Researcher: This site on trimethylguanosine synthase from Macrosiphini mixes greasy side chains, charged groups and strands whose backbones need hydrogen-bond partners. How can a 64-residue minibinder cover the nonpolar surface without stranding the polar groups?

The target sequence is: MFVIVIAVDIDADKIIMAKQNAAIYGVGDKIEFIVGDYFKLENQIKGDVIVTSPPWGGPEYSKMDVIGPLDLYMDKILEVGKTIAPKILLHLPKNLNKNECWKMCNGVGASLRKIENVFMNKYLNSTLFYVRSNNVSYKSLCI

The starting binder is: EIRIVLPLFSSSSSSSDGLVLRFRFEDDDLIITPRWKRNKKGNKVLILSVKKGGEEDVVVVLVQ

Predicted starting complex, target first:
């Protein structure tokens, strides 16, 4: 079993640094780097799983009122993600309205399969969302 | 081979240091463990451990 990572970032300087460091650590052959806007990569990359955490500022940000999934662009992340992989894993704030998230997943044609709480020590830190899309794995075309 | 797509939104997620996240797909026997830590230079490094069917592979991704 081999793992290949496809790392996407809009910041070209961060990708250049990441490439240089990957070569130093001897892992450059395991990582494909893309300088680009994730939201413009619909149908342009394929994988088995997306793992991502949109920029929500961490636990201090979650001390605000309950926030909705639109505040995190979850609809747009999923619309693009469903064209890329059958599994989409999201690390998200603890204070999201879970019913709204469920409805949003269904609205884009995806299925929210599981939500897990993440604790740091005994304090709730964040949540993990397991989303399944109807995308066909890129490997489904192999024998 | 397992291909993992990692959108790296440019702002750092605060409080990811020291967290161990474990995504378990029981129906696929697949476990993905992303772990963020800082190296000696202060750069954020993502370590992905992927286990499937008793096999494990580890990929180190430097994100800053």

Modeller: All structures here are computed rather than measured, as is every judgment that a mutation strengthens, weakens or maintains binding. The binder's first strand starts out between two target segments, pairing with F2 to V8 on one side and D48 to V51 on the other. Its second strand lies against target L89, L128 and Y130, and its fifth runs past target V3, K30 and N21.

Researcher: What does F23M do in the binder's second strand?

Modeller: It comes out ahead in the prediction and becomes the current lead. Methionine keeps the ring's contacts with target L89, L128 and Y130 and also reaches V51. A flexible nonpolar chain may fit this patch better than a rigid ring.

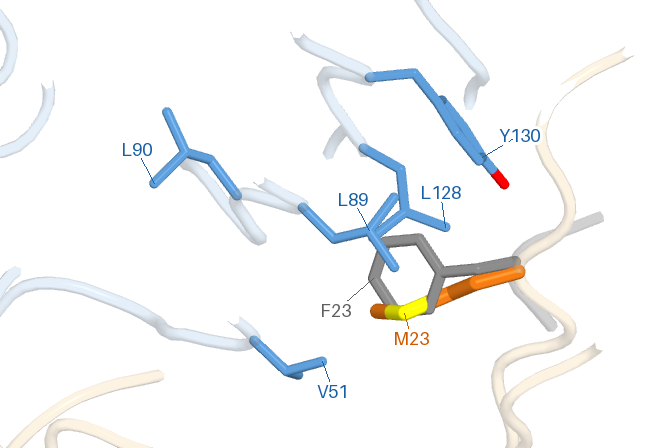
F23M beside target V51, L89, L128 and Y130, with the old side chain gray, the new one orange and target residues blue. Only one of the repeated predictions is pictured each time, with dashes for its possible hydrogen bonds; the text follows the consensus of the predictions, so the two can differ.

Researcher: With that carried forward, what about K51T in the fourth strand?

Modeller: The prediction is about level, so the current lead stays. Lysine and threonine both only graze target M1, leaving little interaction to gain or lose.

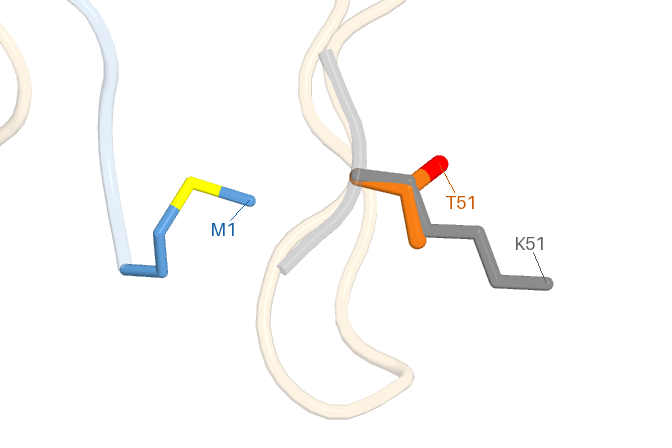
K51T near target M1.

Researcher: How does R3K fare in the first strand?

Modeller: It roughly ties and is not kept. Lysine loses arginine's salt bridge to target E32 and hydrogen bond to the K46 backbone, but still pairs with the backbone of target D48 and V49. That suggests the pairing matters more than those side-chain bonds.

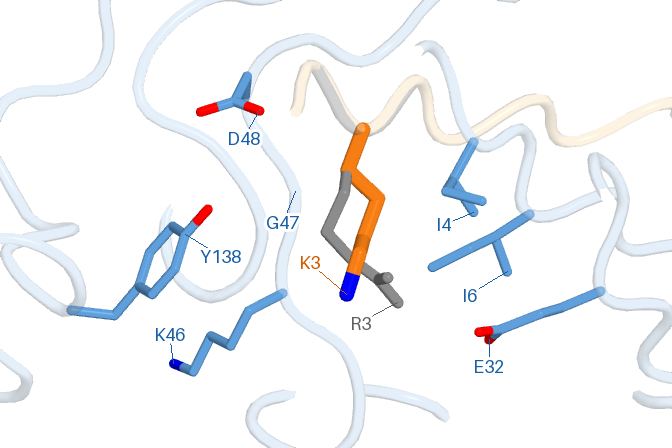
R3K among target I4, I6, E32, K46 and D48.

Researcher: And L8Y+D57L, in the loop after the first strand and in the fifth strand?

Modeller: This variant falls behind the current lead. Binder Y8 touches target F39 but gives up leucine's backbone pairing with target V8. Binder L57 loses aspartate's salt bridge to target K30 and hydrogen bond to the V3 backbone. Either loss could be responsible.

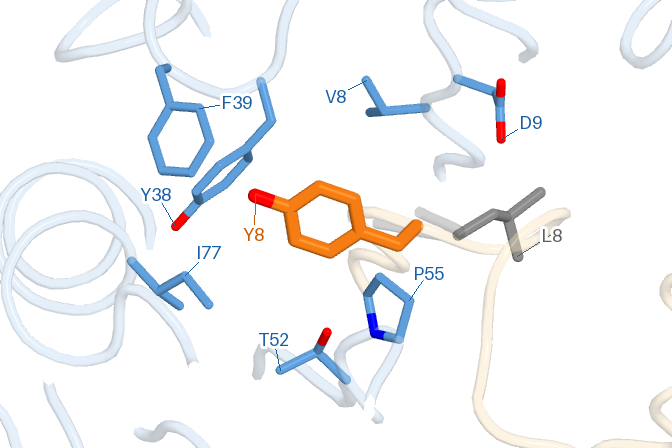
L8Y with target V8, D9, Y38 and F39.

Researcher: What happens with R3L+E55D?

Modeller: The pair comes out far behind. Binder residue 3 now pairs with target I4 and I6 instead of D48 and V49, implying that the first strand has shifted. In the fifth strand, the shorter D55 still touches target M1 but loses the hydrogen bond to its backbone. The shift is a plausible cause, though neither mutation is tested alone.

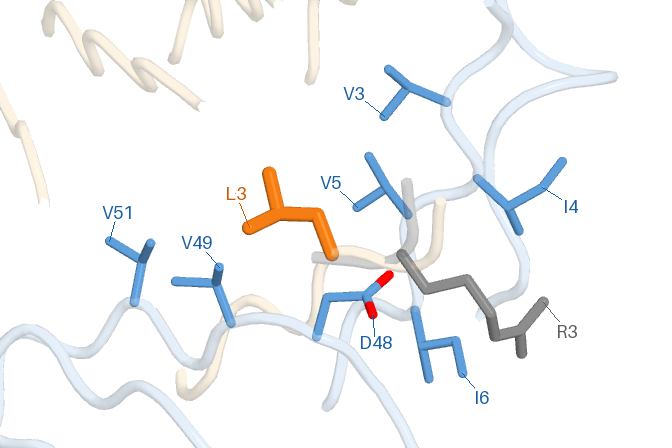
R3L among target I4, I6, D48 and V49.

Researcher: What about L62D, in the fifth strand?

Modeller: The prediction puts it ahead, and it joins F23M in the current lead. Leucine rests against M17, A18 and N21 on a target helix. Aspartate lets go of M17, keeps the other contacts and adds a hydrogen bond to N21. A polar group probably suits that amide better than a hydrocarbon does.

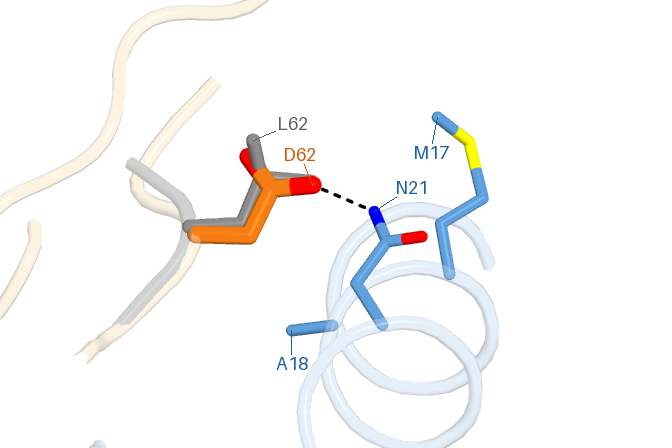
L62D beside target M17, A18 and N21.

Researcher: How does M23H+I32E compare, across the second and third strands?

Modeller: It lands far behind. Binder residue 23 leaves target V51, L89, L128 and Y130, with histidine hydrogen-bonding to target E116 instead. Binder I32 lies against target V49 and V51, whereas glutamate finds no lasting partner. Both mutations put polar groups where nonpolar ones covered a greasy surface, which likely explains their joint cost.

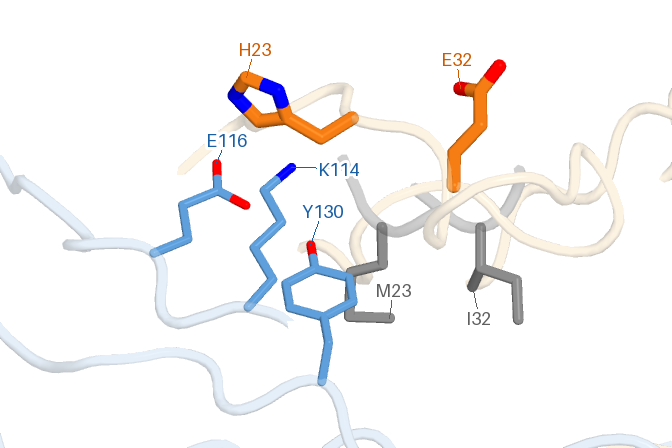
M23H+I32E with target K114, E116 and Y130, the old binder overlaid on the new pose.

Researcher: And the loop mutation K41R?

Modeller: It makes no clear difference and is left out. Lysine has no stable contact with the target, and arginine only brushes target N21.

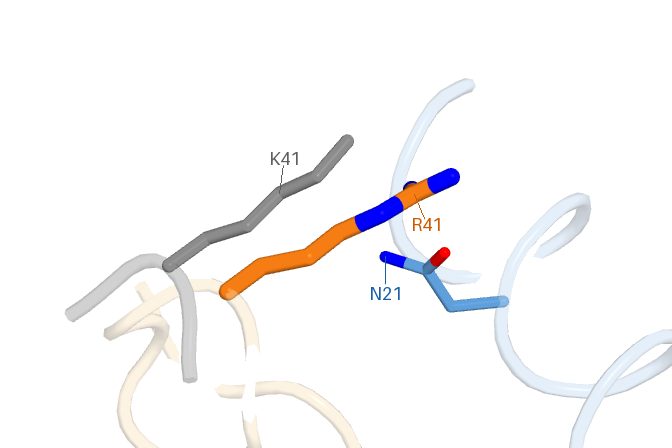
K41R near target N21.

Researcher: What does S14A do, in the binder's serine-rich loop?

Modeller: This variant draws level, leaving the current lead in place. Serine hydrogen-bonds to target S53 and touches W56, while alanine merely skims target G58. The hydroxyl appears dispensable in this setting.

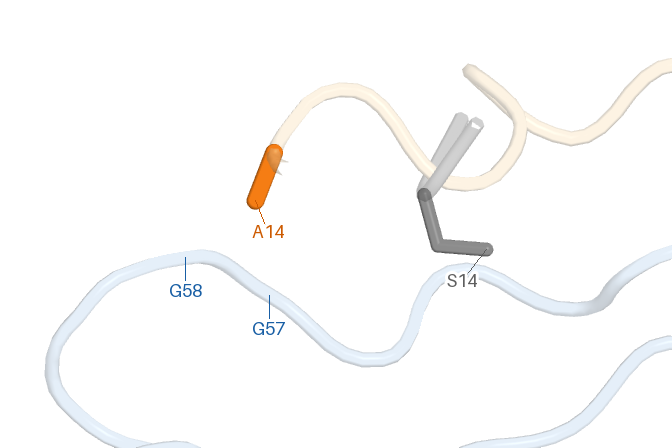
S14A near target G57 and G58, the old binder overlaid on the new pose.

Researcher: What about D28H, in the loop after the second strand?

Modeller: It comes out behind in the prediction. Aspartate forms salt bridges with target K87 and R132, and histidine holds on to neither. Being mostly neutral, it is probably a poor substitute for a carboxylate beside these positive charges.

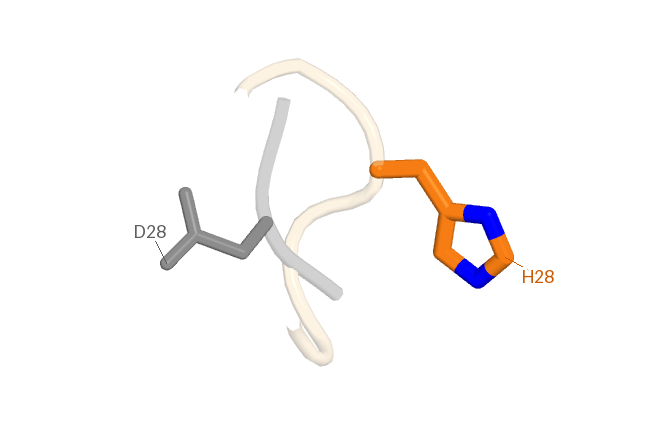
D28H, the old binder overlaid on the new pose, with no target residue close enough to draw.

Researcher: And F25I, in the same loop?

Modeller: That falls behind too. Phenylalanine spreads across target K87, L89, Y130, V131 and R132, but isoleucine reaches only K87. Being nonpolar seems insufficient here, where a broad ring can cover surface that a smaller, branched chain cannot.

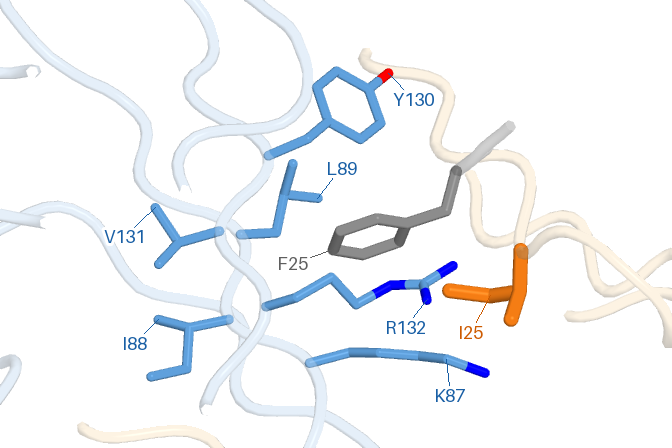
F25I among target K87, L89, Y130, V131 and R132.

Researcher: How does D57W+V60N fare in the fifth strand?

Modeller: The prediction places it behind. Tryptophan still touches target M1, F2 and V3, but loses aspartate's hydrogen bonds to the target backbone and its salt bridge to K30. Binder residue 60 meets target Y25 either way. The lost polar bonds offer an explanation that also fits D57L, although neither variant isolates position 57.

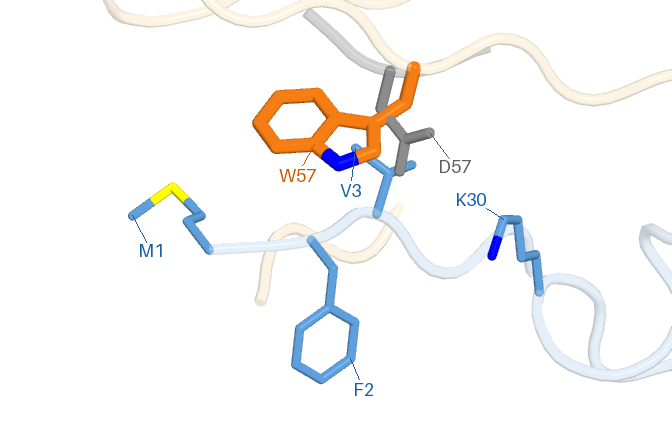
D57W with target M1, F2, V3 and K30.

Researcher: What comes of R24M+D62V?

Modeller: It ends up far behind the current lead. Binder loop residue 24 keeps its backbone hydrogen bond to target K114 and adds one to Y130. Binder V62 touches target N21 and Y25, but its side chain cannot hydrogen-bond to N21. This fits the earlier preference for aspartate over leucine, yet R24M may share the blame, and the contacts do not readily explain so large a drop.

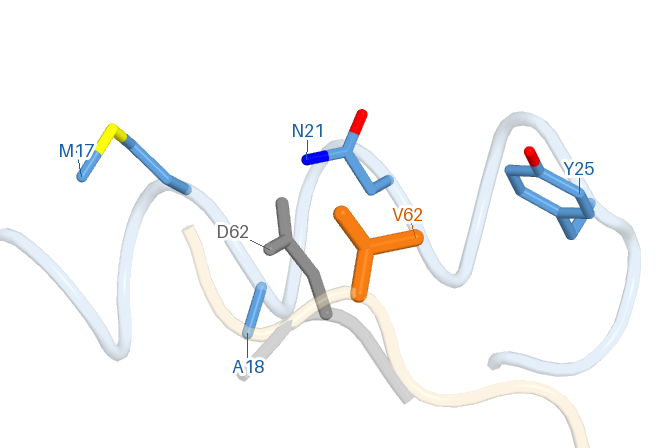
D62V beside target M17, A18, N21 and Y25.

Researcher: And S10M+S15A, in the serine-rich loop?

Modeller: Together they come out ahead, and both enter the current lead. Binder S10 contacts target D9 and K14, whereas methionine settles against target Y38, T52, P54 and I77 and pairs its backbone with S53. Binder F9 meanwhile loses touch with target P54 and P55. Residue 15 goes from no lasting contact to grazing target H91 and N125. The loop seems to rearrange, and neither mutation can take the credit alone.

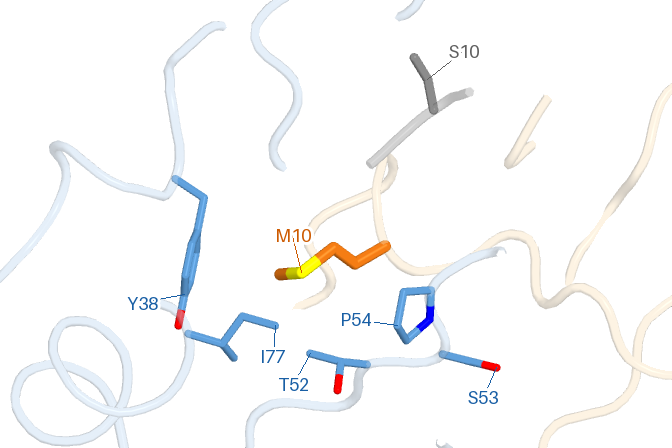
S10M with target Y38, T52, S53, P54 and I77, the old binder overlaid on the new pose.

Researcher: What does E1M do at the binder's N-terminus?

Modeller: The prediction hardly moves, and the mutation is not kept. Glutamate only skirts the target, while methionine lies against target F2, V3 and I4. Added contact at a chain end need not improve predicted binding.

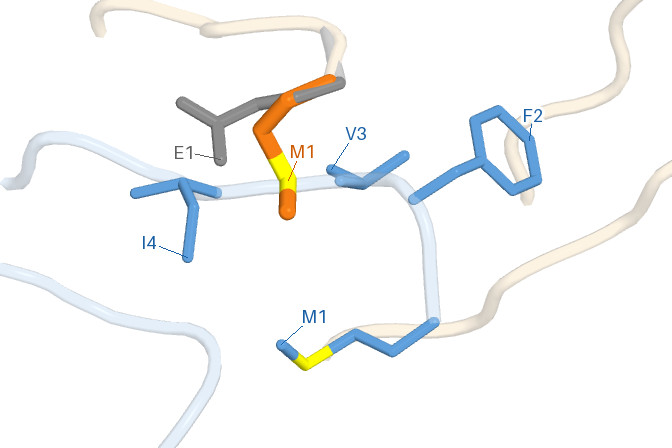
E1M beside target M1, F2, V3 and I4.

Researcher: And I2N next door, in the first strand?

Modeller: This one comes out behind. Asparagine preserves the backbone pairing with target F2 and I4, but trades isoleucine's nonpolar contact with F2 for a hydrogen bond to its backbone. Farther away, binder M10 loses target Y38, S53 and I77. The local trade may be unfavorable, though the loop change could contribute.

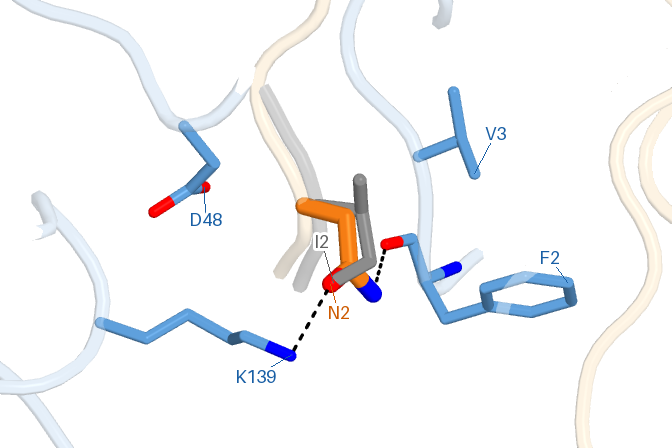
I2N with target F2, V3, D48 and K139.

Researcher: How does M10S+K41R compare?

Modeller: It finishes about even, so the current lead stands. Serine leaves the patch around target Y38 and returns to D9 and K14, while binder F9 takes up target P54, P55 and I77. Binder R41 just brushes target I24, where lysine had no steady partner. Since K41R was neutral earlier, M10 looks replaceable with A15 present, perhaps because F9 can cover for it.

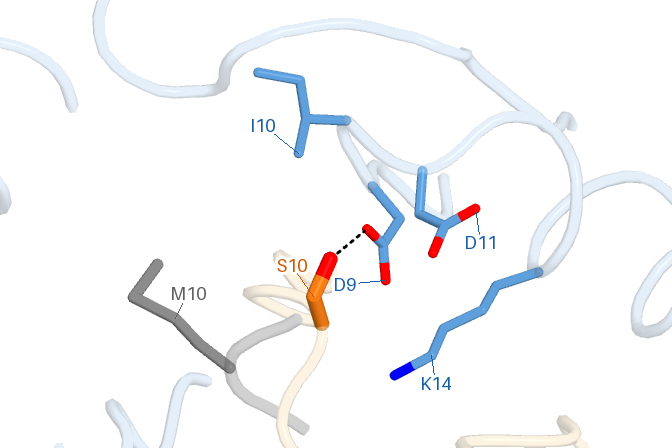
M10S near target D9, I10, D11 and K14, the old binder overlaid on the new pose.

Researcher: What about V45I in the fourth strand?

Modeller: The prediction is essentially unchanged, and valine stays. Either side chain makes only glancing contact with target Y25, so the extra carbon seems to add little.

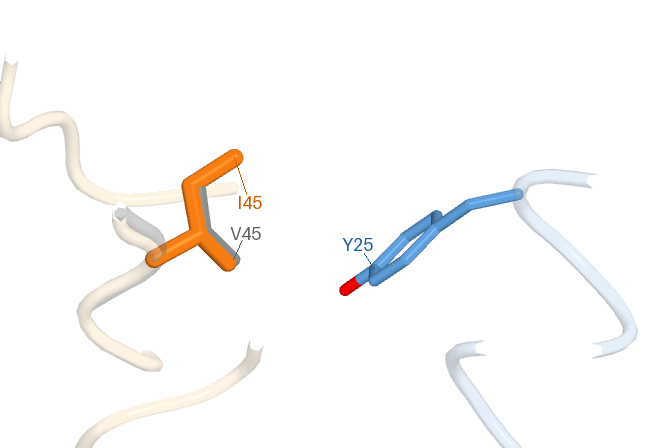
V45I near target Y25.

Researcher: Which design is best overall?

Modeller: The one carrying S10M+S15A+F23M+L62D. It comes out far ahead of the start in the prediction, with a confidently modelled interface.

Its sequence is: EIRIVLPLFMSSSSASDGLVLRMRFEDDDLIITPRWKRNKKGNKVLILSVKKGGEEDVVVVDVQ

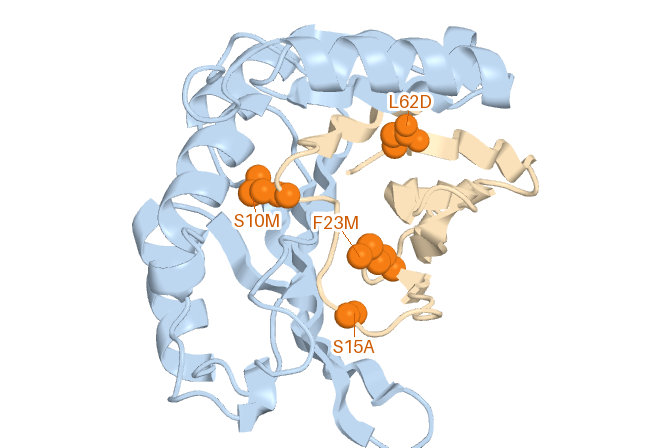
The whole final complex, with the target pale blue, the binder pale orange and side chains that differ from the start as orange spheres.

Researcher: What does this target want from a binder?

Modeller: The predictions favor a first strand paired with target backbone on both sides, with nonpolar binder residues I2, I4, V5 and L6, and with L8 continuing the pairing. Position 3 accepts arginine or lysine, both long and positive.

They also favor nonpolar cover for the target's strands: flexible methionine at binder position 23, a broad ring at 25 and probably isoleucine at 32. Either binder F9 or M10 can occupy the patch around target P54 and I77. Aspartate is favored at binder position 28 near target K87, at 62 near target N21 and, less certainly, at 57 near target K30.

The changes to avoid are removing those aspartates, swapping the ring at 25 for a smaller branched chain and making position 2 polar. Paired mutations also warn against polar residues at 23 and 32, leucine at 3 and tyrosine at 8. The substitutions tried at binder positions 1, 14, 41, 45 and 51 leave predicted binding about the same.